Changing a nanobody against a DUF4440 protein

The target is a DUF4440 domain-containing protein from Burkholderiaceae.

Target sequence: MATHLTEQEQQVLMPLEALLEGIRRRDRDAMMAQVMPEGGATIIRAGRVLHYSLRALIERPFLEGDADEQIYDPVILIDHDIAVIWASYKFFLNGALHHWGTDVVNLVCQGDGKWLIAGIADNSRT

Starting nanobody, numbered sequentially along the chain: QVQLVESGGGLVQAEGSLRLSCLVSGDIPSEYTMGWYRQAPGKQREFVARIYSSGITLYADSVRGRFTISKDNSKKTLYLQMGSLQPEDTAVYYCRLTDGGLYWGQGTQVTVSS

Here is the predicted structure of the unmutated complex.
């Protein structure tokens, strides 16, 4: 049975899915269009916590090969002009599972009604 | 292993309807995302609709309200019901499944004439 998102929930989820599509396409401009570049990224890898701006994260060199990150069963919470998405993710490289974890994404609504990613936190397992 | 085969494309008049099917061969994983993408001549492949394993659906703004994604687990088939079709919907439509690997179908042509 399909579960329909409200219009607002769809508007909140679309920036995240567009960011992930940008990774697949290696399209930094498309990725940058989805975020507040001065927003923060908190990345947990191999027991270490790393901090980047969203701009810095997007400007990192792409991995060699066909990269694709997919999210699963997102949970979306919205209050007026702030939102959060909690979603499991899997990252594939050349069609094979490379790592997986949880994406936690916070968004803010701009004055024109557009939602932008203001922060990302994730962890990673292999 | 999963294989995807699209069908149901064709020529249709503007304002018409068409239903695409995507037959999934193999075992559907416990966690998955499936969707439809399309590619018009000279354009990049673009997202159309997505359905998560939970049943949540997401649509591109250009098709929201006109297209409906659904699946029938007993038939291992993903559907895209397309209504109020316009010439700009003309494209090759692709089925995609993501989990345990990345899988694409071969595509099915949809042509909408004015």
């Amino acid at each position: 049975m399909a579960t329909h998102l409200t219009e607002q929930e769809q508007q909140v989820l679309m920036p995240l899915e567009a960011l992930l599509e940008g990774i697949r396409r290696r399209d930094r401009d498309a990725m940058m269009a989805q975020v507040m570049p001065e927003g923060g990224a908190t990345i947990i890898r191999a027991g270490r916590v790393l901090h980047y701006s969203l701009r810095a994260l997007i400007e990192r060199p792409f991995l060699e090969g066909d990269a694709d990150e997919q999210i699963y069963d997102p949970v979306i919470l919205i209050d007026h002009d702030i939102a959060v998405i909690w979603a499991s993710y899997k990252f594939f490289l050349n069609g094979a599972l490379h790592h997986w974890g949880t994406d936690v994404v916070n968004l803010v609504c701009q004055g024109d009604g557009k939602w932008l990613i203001a922060g990302i936190a994730d962890n990673s397992r292999t | 292993q999963v294989q995807l085969v699209e069908s149901g494309g064709g020529l249709v008049q503007a304002e018409g309807s068409l239903r695409l099917s995507c037959l999934v061969s193999g075992d559907i994983p416990s966690e998955y995302t499936m969707g439809w993408y399309r590619q018009a001549p000279g354009k990049q492949r673009e997202f159309v609709a997505r359905i998560y394993s939970s049943g949540i659906t997401l649509y591109a703004d250009s098709v929201r309200g006109r297209f409906t994604i659904s699946k029938d687990n007993s038939k291992k088939t993903l559907y895209l019901q397309m209504g109020s079709l316009q010439p700009e919907d003309t494209a090759v439509y692709y089925c995609r499944l993501t989990d345990g690997g990345l899988y694409w179908g071969q595509g099915t042509q949809v042509t909408v004439s004015s």

All structures and binding effects here are computed rather than measured, and may be mistaken.

What do E31W, Y32R and G100I do together? In the binder's CDR1, Glu31 sits near the target's like-charged Asp73 and Tyr32 grazes Tyr72, while Gly100 in CDR3 brushes Phe92.

Prediction: Binding is essentially unchanged, so the starting design stays. Trp31 finds no steady partner, Ile100 only brushes Phe92, and Arg32 lands near the target's Lys90, perhaps trading one repulsion for another.

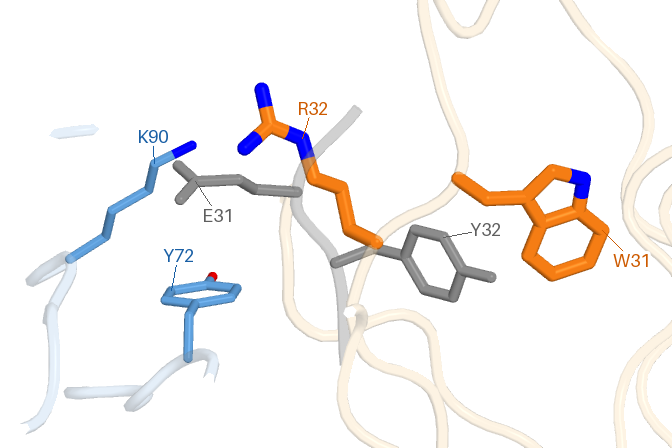
Y32R and E31W near Tyr72 and Lys90, with old side chains gray, new ones orange and target residues blue. Throughout, dashed lines are the polar contacts of just the one model drawn; some don't hold up in repeat predictions, and the text doesn't count them.

How about R96S? This CDR3 arginine forms a salt bridge with the target's Asp68 but also lies near its positive Arg24.

Prediction: The effect is neutral, and the change is not kept. Serine makes no lasting contact, so the lost attraction and repulsion may roughly cancel.

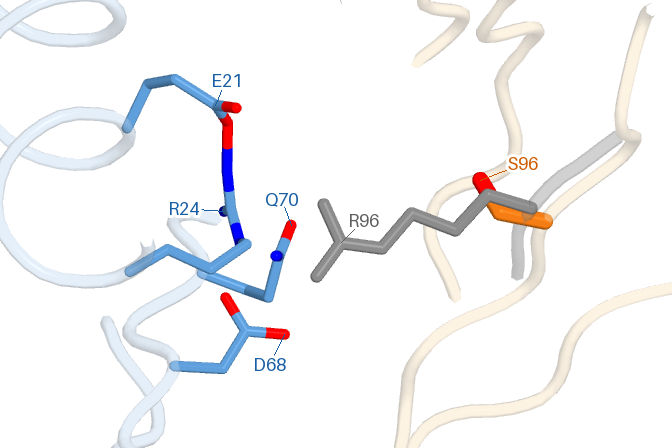
R96S with target residues Glu21, Arg24, Asp68 and Gln70.

What if R96D is paired with G55V? Arg96 bridges to the target's Asp68, and Gly55 in CDR2 forms a backbone hydrogen bond with the target's Thr3.

Prediction: This variant is predicted to bind far more weakly, with no reliable placement on the target. Valine may strain a turn suited to glycine, or aspartate may repel Asp68.

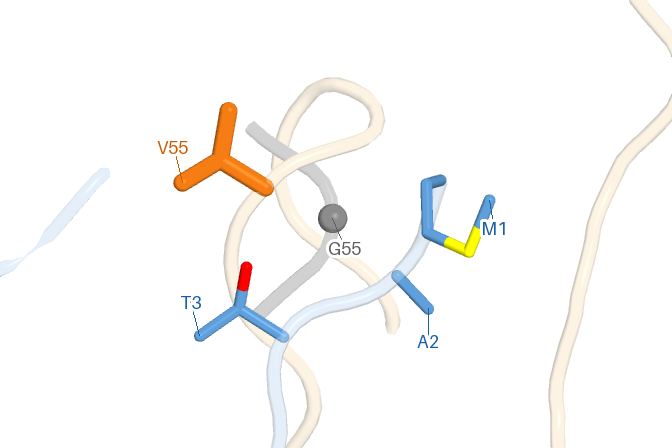
G55V beside target residues Met1, Ala2 and Thr3.

Next, what about Y52M, S53N and D99L? In CDR2, Tyr52 lies against the target's Leu13, Ile71, Tyr72 and Pro74 and hydrogen-bonds to Glu17, while Ser53 bonds to Asp73. Asp99 in CDR3 touches the target's Tyr72 and pairs with Lys90.

Prediction: There is little difference, and the starting design stays. The binder shifts, placing Met52 against Glu17 and Ile71 and Asn53 against Tyr72, with Leu99 hardly engaged. New salt bridges, from binder Glu31 to Lys90 and binder Arg50 to Glu21, may offset the losses.

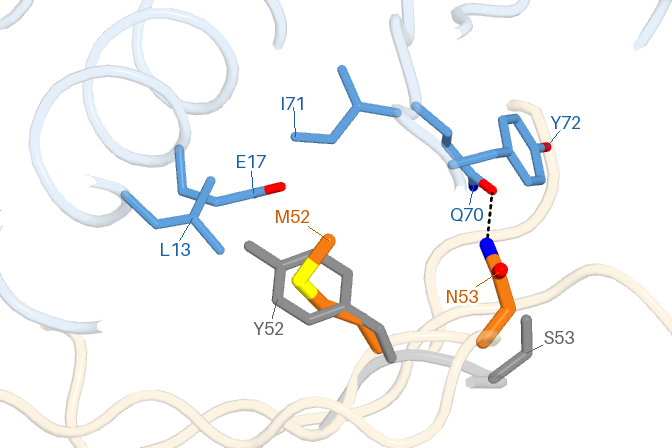
Y52M and S53N near the target's Glu17, Ile71 and Tyr72, with the old binder laid onto the new pose.

What does L58F do alone? Leu58 in CDR2 rests on a target helix, against Gln10, Leu13, Met14 and Glu17.

Prediction: The effect is strongly positive, making this the best design so far. Phenylalanine has the same neighbors, but its broad ring probably covers this partly greasy surface more fully. The binder's Thr33 and Arg50 also pick up the target's Gln70.

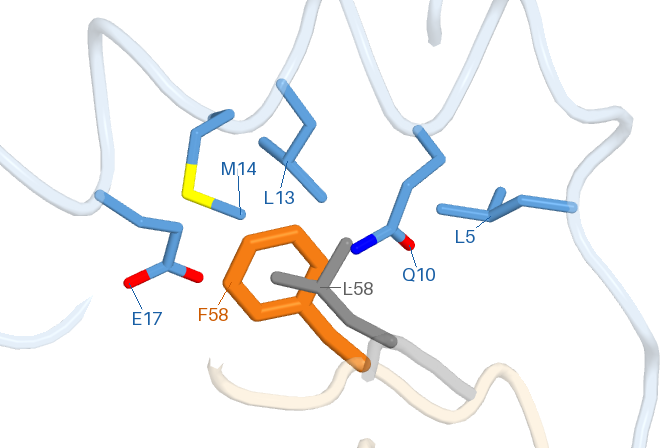
L58F among target residues Gln10, Leu13, Met14 and Glu17.

With Phe58 in place, what follows from T57L and D99G? Both old residues now hydrogen-bond through their backbones, Thr57 in CDR2 to the target's Thr3 and Asp99 to its Lys90.

Prediction: The pair is predicted to bind more tightly, and both changes are carried forward. The backbone bonds survive, and Leu57 adds packing against the target's Ala2 and His4. That could explain the gain, though glycine's share is unknown.

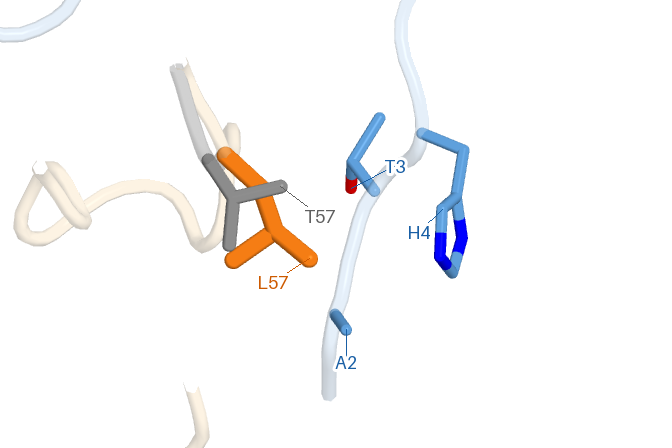
T57L beside target residues Ala2, Thr3 and His4.

How does CDR3 respond to G100P and L102G? Gly100 only skims the target's Lys90, while Leu102 sits against Asp68 and Phe92.

Prediction: The effect is negative, so neither is kept. Pro100 reaches Phe92, but Gly102 has no side chain to replace the leucine's packing. Either that loss or a stiffer loop could be responsible.

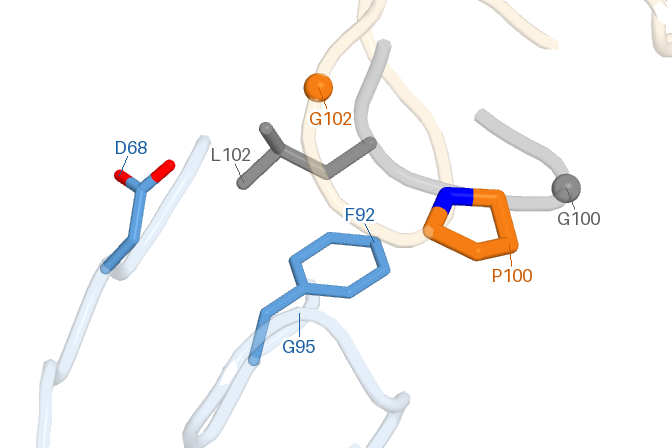
L102G and G100P with target residues Asp68, Phe92 and Gly95.

What happens with Y52I and Y59R? Tyr52 spans the target's Leu13, Glu17, Ile71, Tyr72 and Pro74, and the backbone of Tyr59, also in CDR2, bonds to Gln10.

Prediction: Binding is much weaker than for the best design so far. The binder shifts, Ile52 retains only Ile71, and Arg59 merely grazes Gln10 and Met14. Losing tyrosine's reach and hydroxyl is a plausible cause, though not an isolated one.

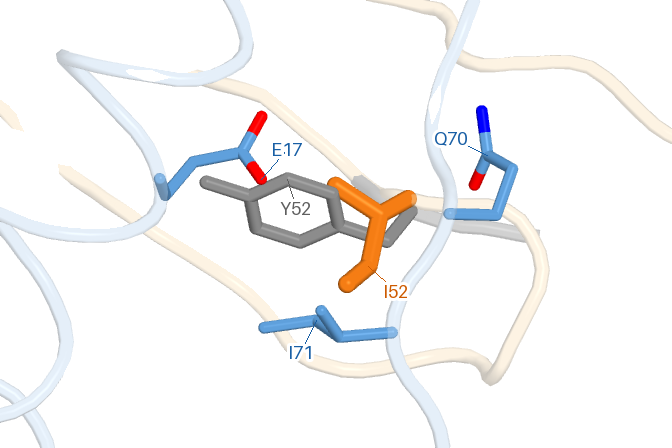
Y52I near the target's Glu17, Gln70 and Ile71, with the old binder laid onto the new pose.

What about E31W, I56Q and F58K? Glu31, still near the target's Asp73, now touches Tyr72, bonds to Ser88 and pairs with Lys90. Ile56 in CDR2 lies on the target's Thr3, Leu5 and Pro74, and Phe58 covers the helix.

Prediction: The effect is strongly negative, and no convincing complex emerges. E31W was tolerated in an earlier combination, so suspicion falls on putting polar side chains on greasy surfaces at 56 and 58.

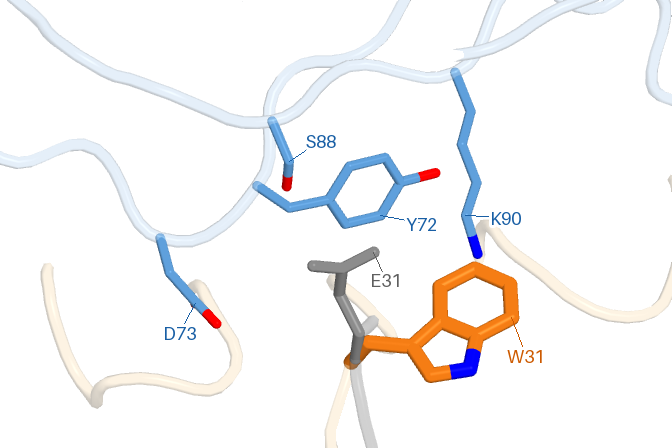
E31W near the target's Tyr72, Asp73, Ser88 and Lys90, with the variant laid onto the earlier design's pose.

What does G100P do by itself? The binder's Gly100 has only a glancing contact with the target's Lys90.

Prediction: The variant binds more weakly and is set aside. Proline just brushes the target's Phe92 and Gly95, while binder Thr98 loses Phe92 and Thr33 loses Tyr72. In this setting, its rigid ring may hold the loop less favorably.

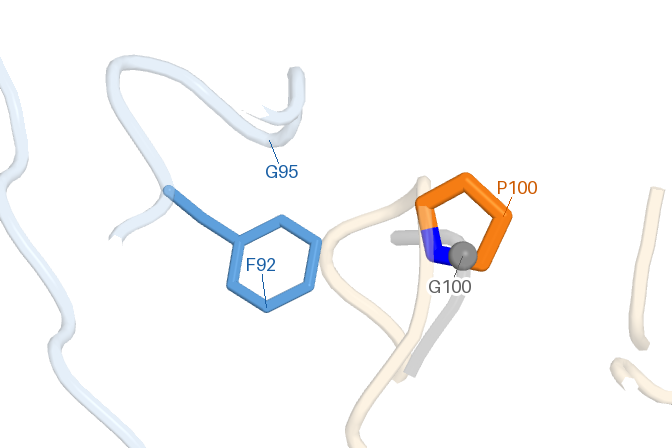
G100P near the target's Phe92 and Gly95, with the old binder laid onto the new pose.

How do E31T and Y52R fare? Glu31 pairs with the target's Lys90, and Tyr52 fills the patch around Leu13 and Ile71 while bonding to Glu17.

Prediction: Binding is far weaker, with no dependable pose, and both are dropped. Arginine could in principle pair with Glu17, but its charge may sit poorly among the hydrophobic neighbors. The threonine's part is unclear.

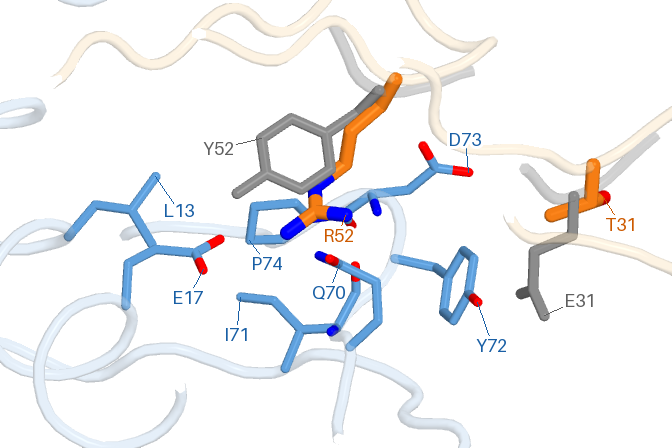
Y52R and E31T near the target's Leu13, Glu17, Ile71 and Tyr72, with the variant laid onto the earlier design's pose.

What if G100P comes with T33S and T98Y? Thr33 in CDR1 lies against the target's Gln70 and Tyr72, Thr98 in CDR3 bonds to Tyr72 and touches Phe92, and Gly100 skims Lys90.

Prediction: The effect is roughly nil, and the best design so far stands. Ser33 loses steady contact, but Tyr98 settles on Gln70 and Pro100 on Phe92, so gains and losses may balance.

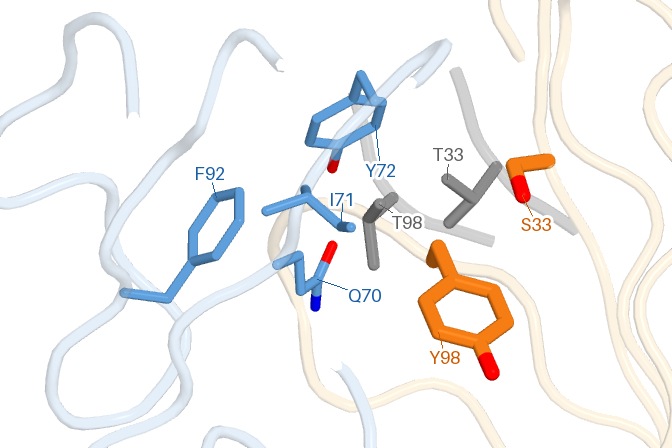
T98Y and T33S with target residues Gln70, Ile71, Tyr72 and Phe92.

And T33I with Y52L? Thr33 touches the target's Gln70 and Tyr72, and Tyr52 reaches from Leu13 and Glu17 across to Ile71, Tyr72 and Pro74.

Prediction: A large drop in binding rules out the pair. Ile33 keeps only Gln70, and Leu52 makes just faint contact with Glu17 and Ile71. Hydrophobicity alone seems not to replace the tyrosine.

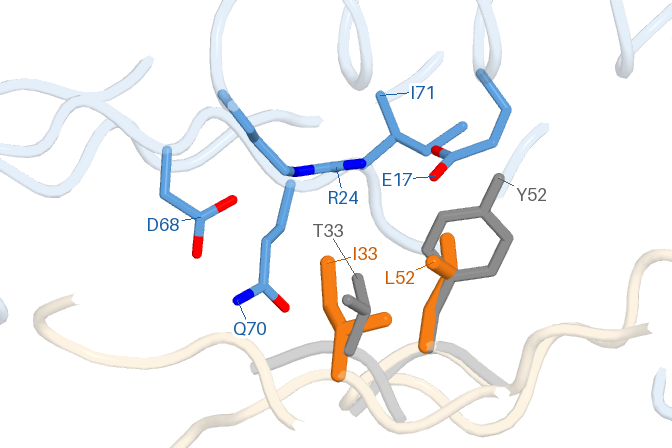
Y52L and T33I near the target's Glu17, Gln70 and Ile71, with the old binder laid onto the new pose.

What comes of E31I, Y32D and G100P? Glu31 pairs with the target's Lys90 but lies near Asp73, Tyr32 grazes Tyr72, and Gly100 skims Lys90.

Prediction: The effect is positive, and all three join the best design so far. Asp32 takes over the Lys90 salt bridge and rests on Tyr72, while Ile31 and Pro100 contribute little contact. Binder Ser53 switches from Asp73 to the Tyr72 backbone. Since proline alone was unfavorable, the gain may come from moving the negative charge, keeping Lys90 while avoiding Asp73.

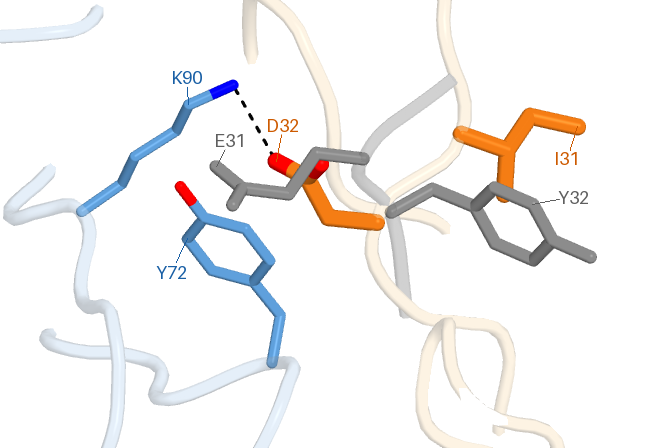
E31I and Y32D near the target's Tyr72 and Lys90, with the old binder laid onto the new pose.

How do Y52H and I56H compare? Tyr52 still covers the patch around the target's Ile71 and bonds to Glu17, while Ile56 lies on Thr3 and Leu5.

Prediction: The histidine pair binds much more weakly and is discarded. His56 touches Leu5 and Pro74, but His52 only grazes its neighbors, and binder Ser53 loses its bonds to Tyr72. The smaller, more polar ring may be unable to span tyrosine's site.

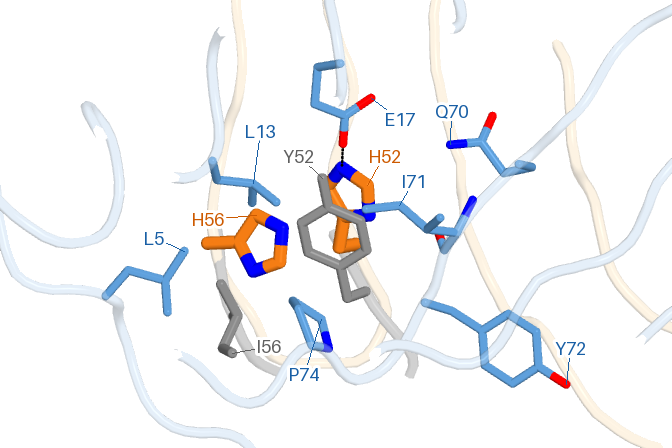
Y52H and I56H among target residues Leu5, Leu13, Glu17, Ile71 and Pro74.

What about F58R? The binder's Phe58 lies across the target's Gln10, Leu13, Met14 and Glu17.

Prediction: The effect is strongly negative, so phenylalanine stays. Arginine gains a salt bridge with Glu17 and a bond to the Gln10 backbone, but lets go of Met14. These polar contacts apparently cannot repay the loss of hydrophobic cover.

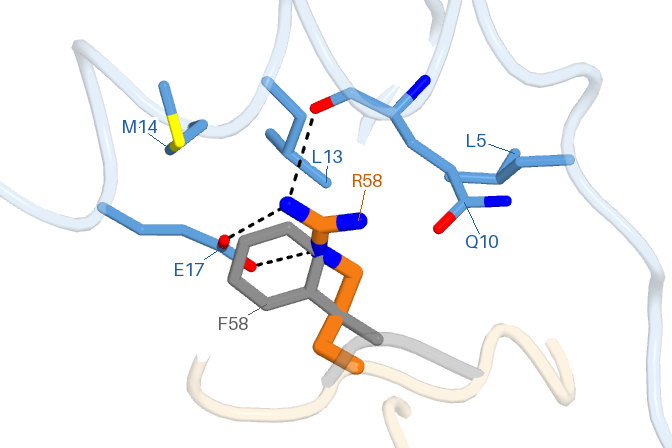
F58R among target residues Gln10, Leu13, Met14 and Glu17.

What do S54L and L57W do? In CDR2, Ser54 lightly touches the target's Met1, Thr3 and Tyr72, while Leu57 rests on Ala2 and shares a backbone bond with Thr3.

Prediction: Binding falls sharply, and neither is kept. Leu54 engages Asp73 and Trp57 lies on Ala2 and His4, but the backbone bond from 57 to Thr3 disappears, as do Ser53's bonds to Tyr72. The added bulk may push the loop out of register.

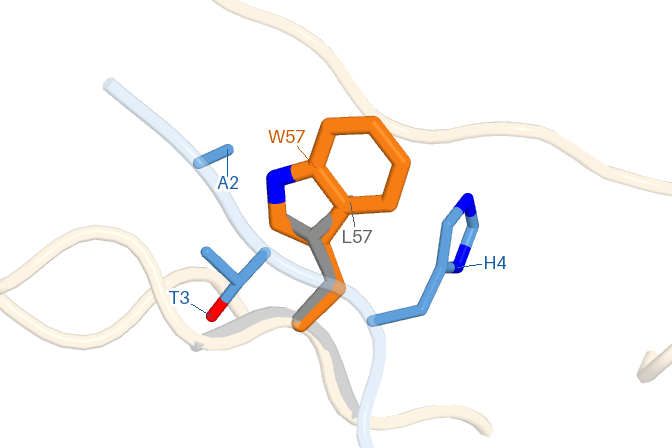
L57W beside target residues Ala2, Thr3 and His4.

The best design overall carries E31I, Y32D, T57L, L58F, D99G and G100P, and is predicted to bind far more tightly than the start.

Final sequence: QVQLVESGGGLVQAEGSLRLSCLVSGDIPSIDTMGWYRQAPGKQREFVARIYSSGILFYADSVRGRFTISKDNSKKTLYLQMGSLQPEDTAVYYCRLTGPGLYWGQGTQVTVSS

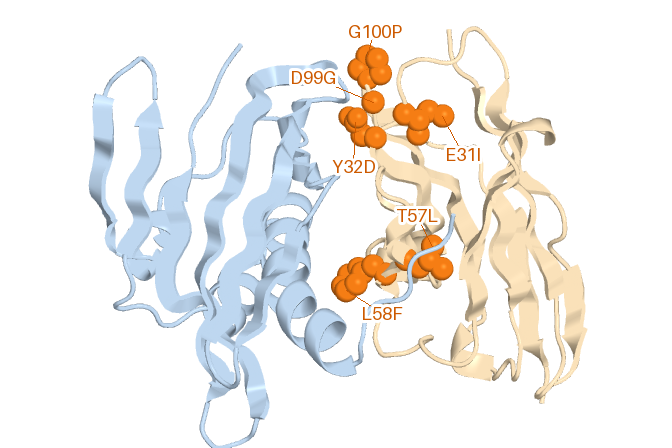
The final complex, with the target pale blue, the binder pale orange and side chains that differ from the start as orange spheres.

The predictions favor an interface built around CDR2. The clearest preference is phenylalanine at binder position 58, over the target's Leu13 and Met14. Tyrosine suits 52, where it combines hydrophobic packing with a bond to Glu17; only one replacement, methionine alongside other changes and in a shifted pose, held level. Gly55, Ile56 and Leu57 fit along the target's N-terminus, with backbone bonds to Thr3.

Outside CDR2, the predictions favor an acidic side chain at 32 facing the target's Lys90 and an uncharged one at 31, though these were only tested in combination. They argue against positive charge at 58, proline at 100 on its own, and combinations that crowd CDR2 or make its hydrophobic positions polar.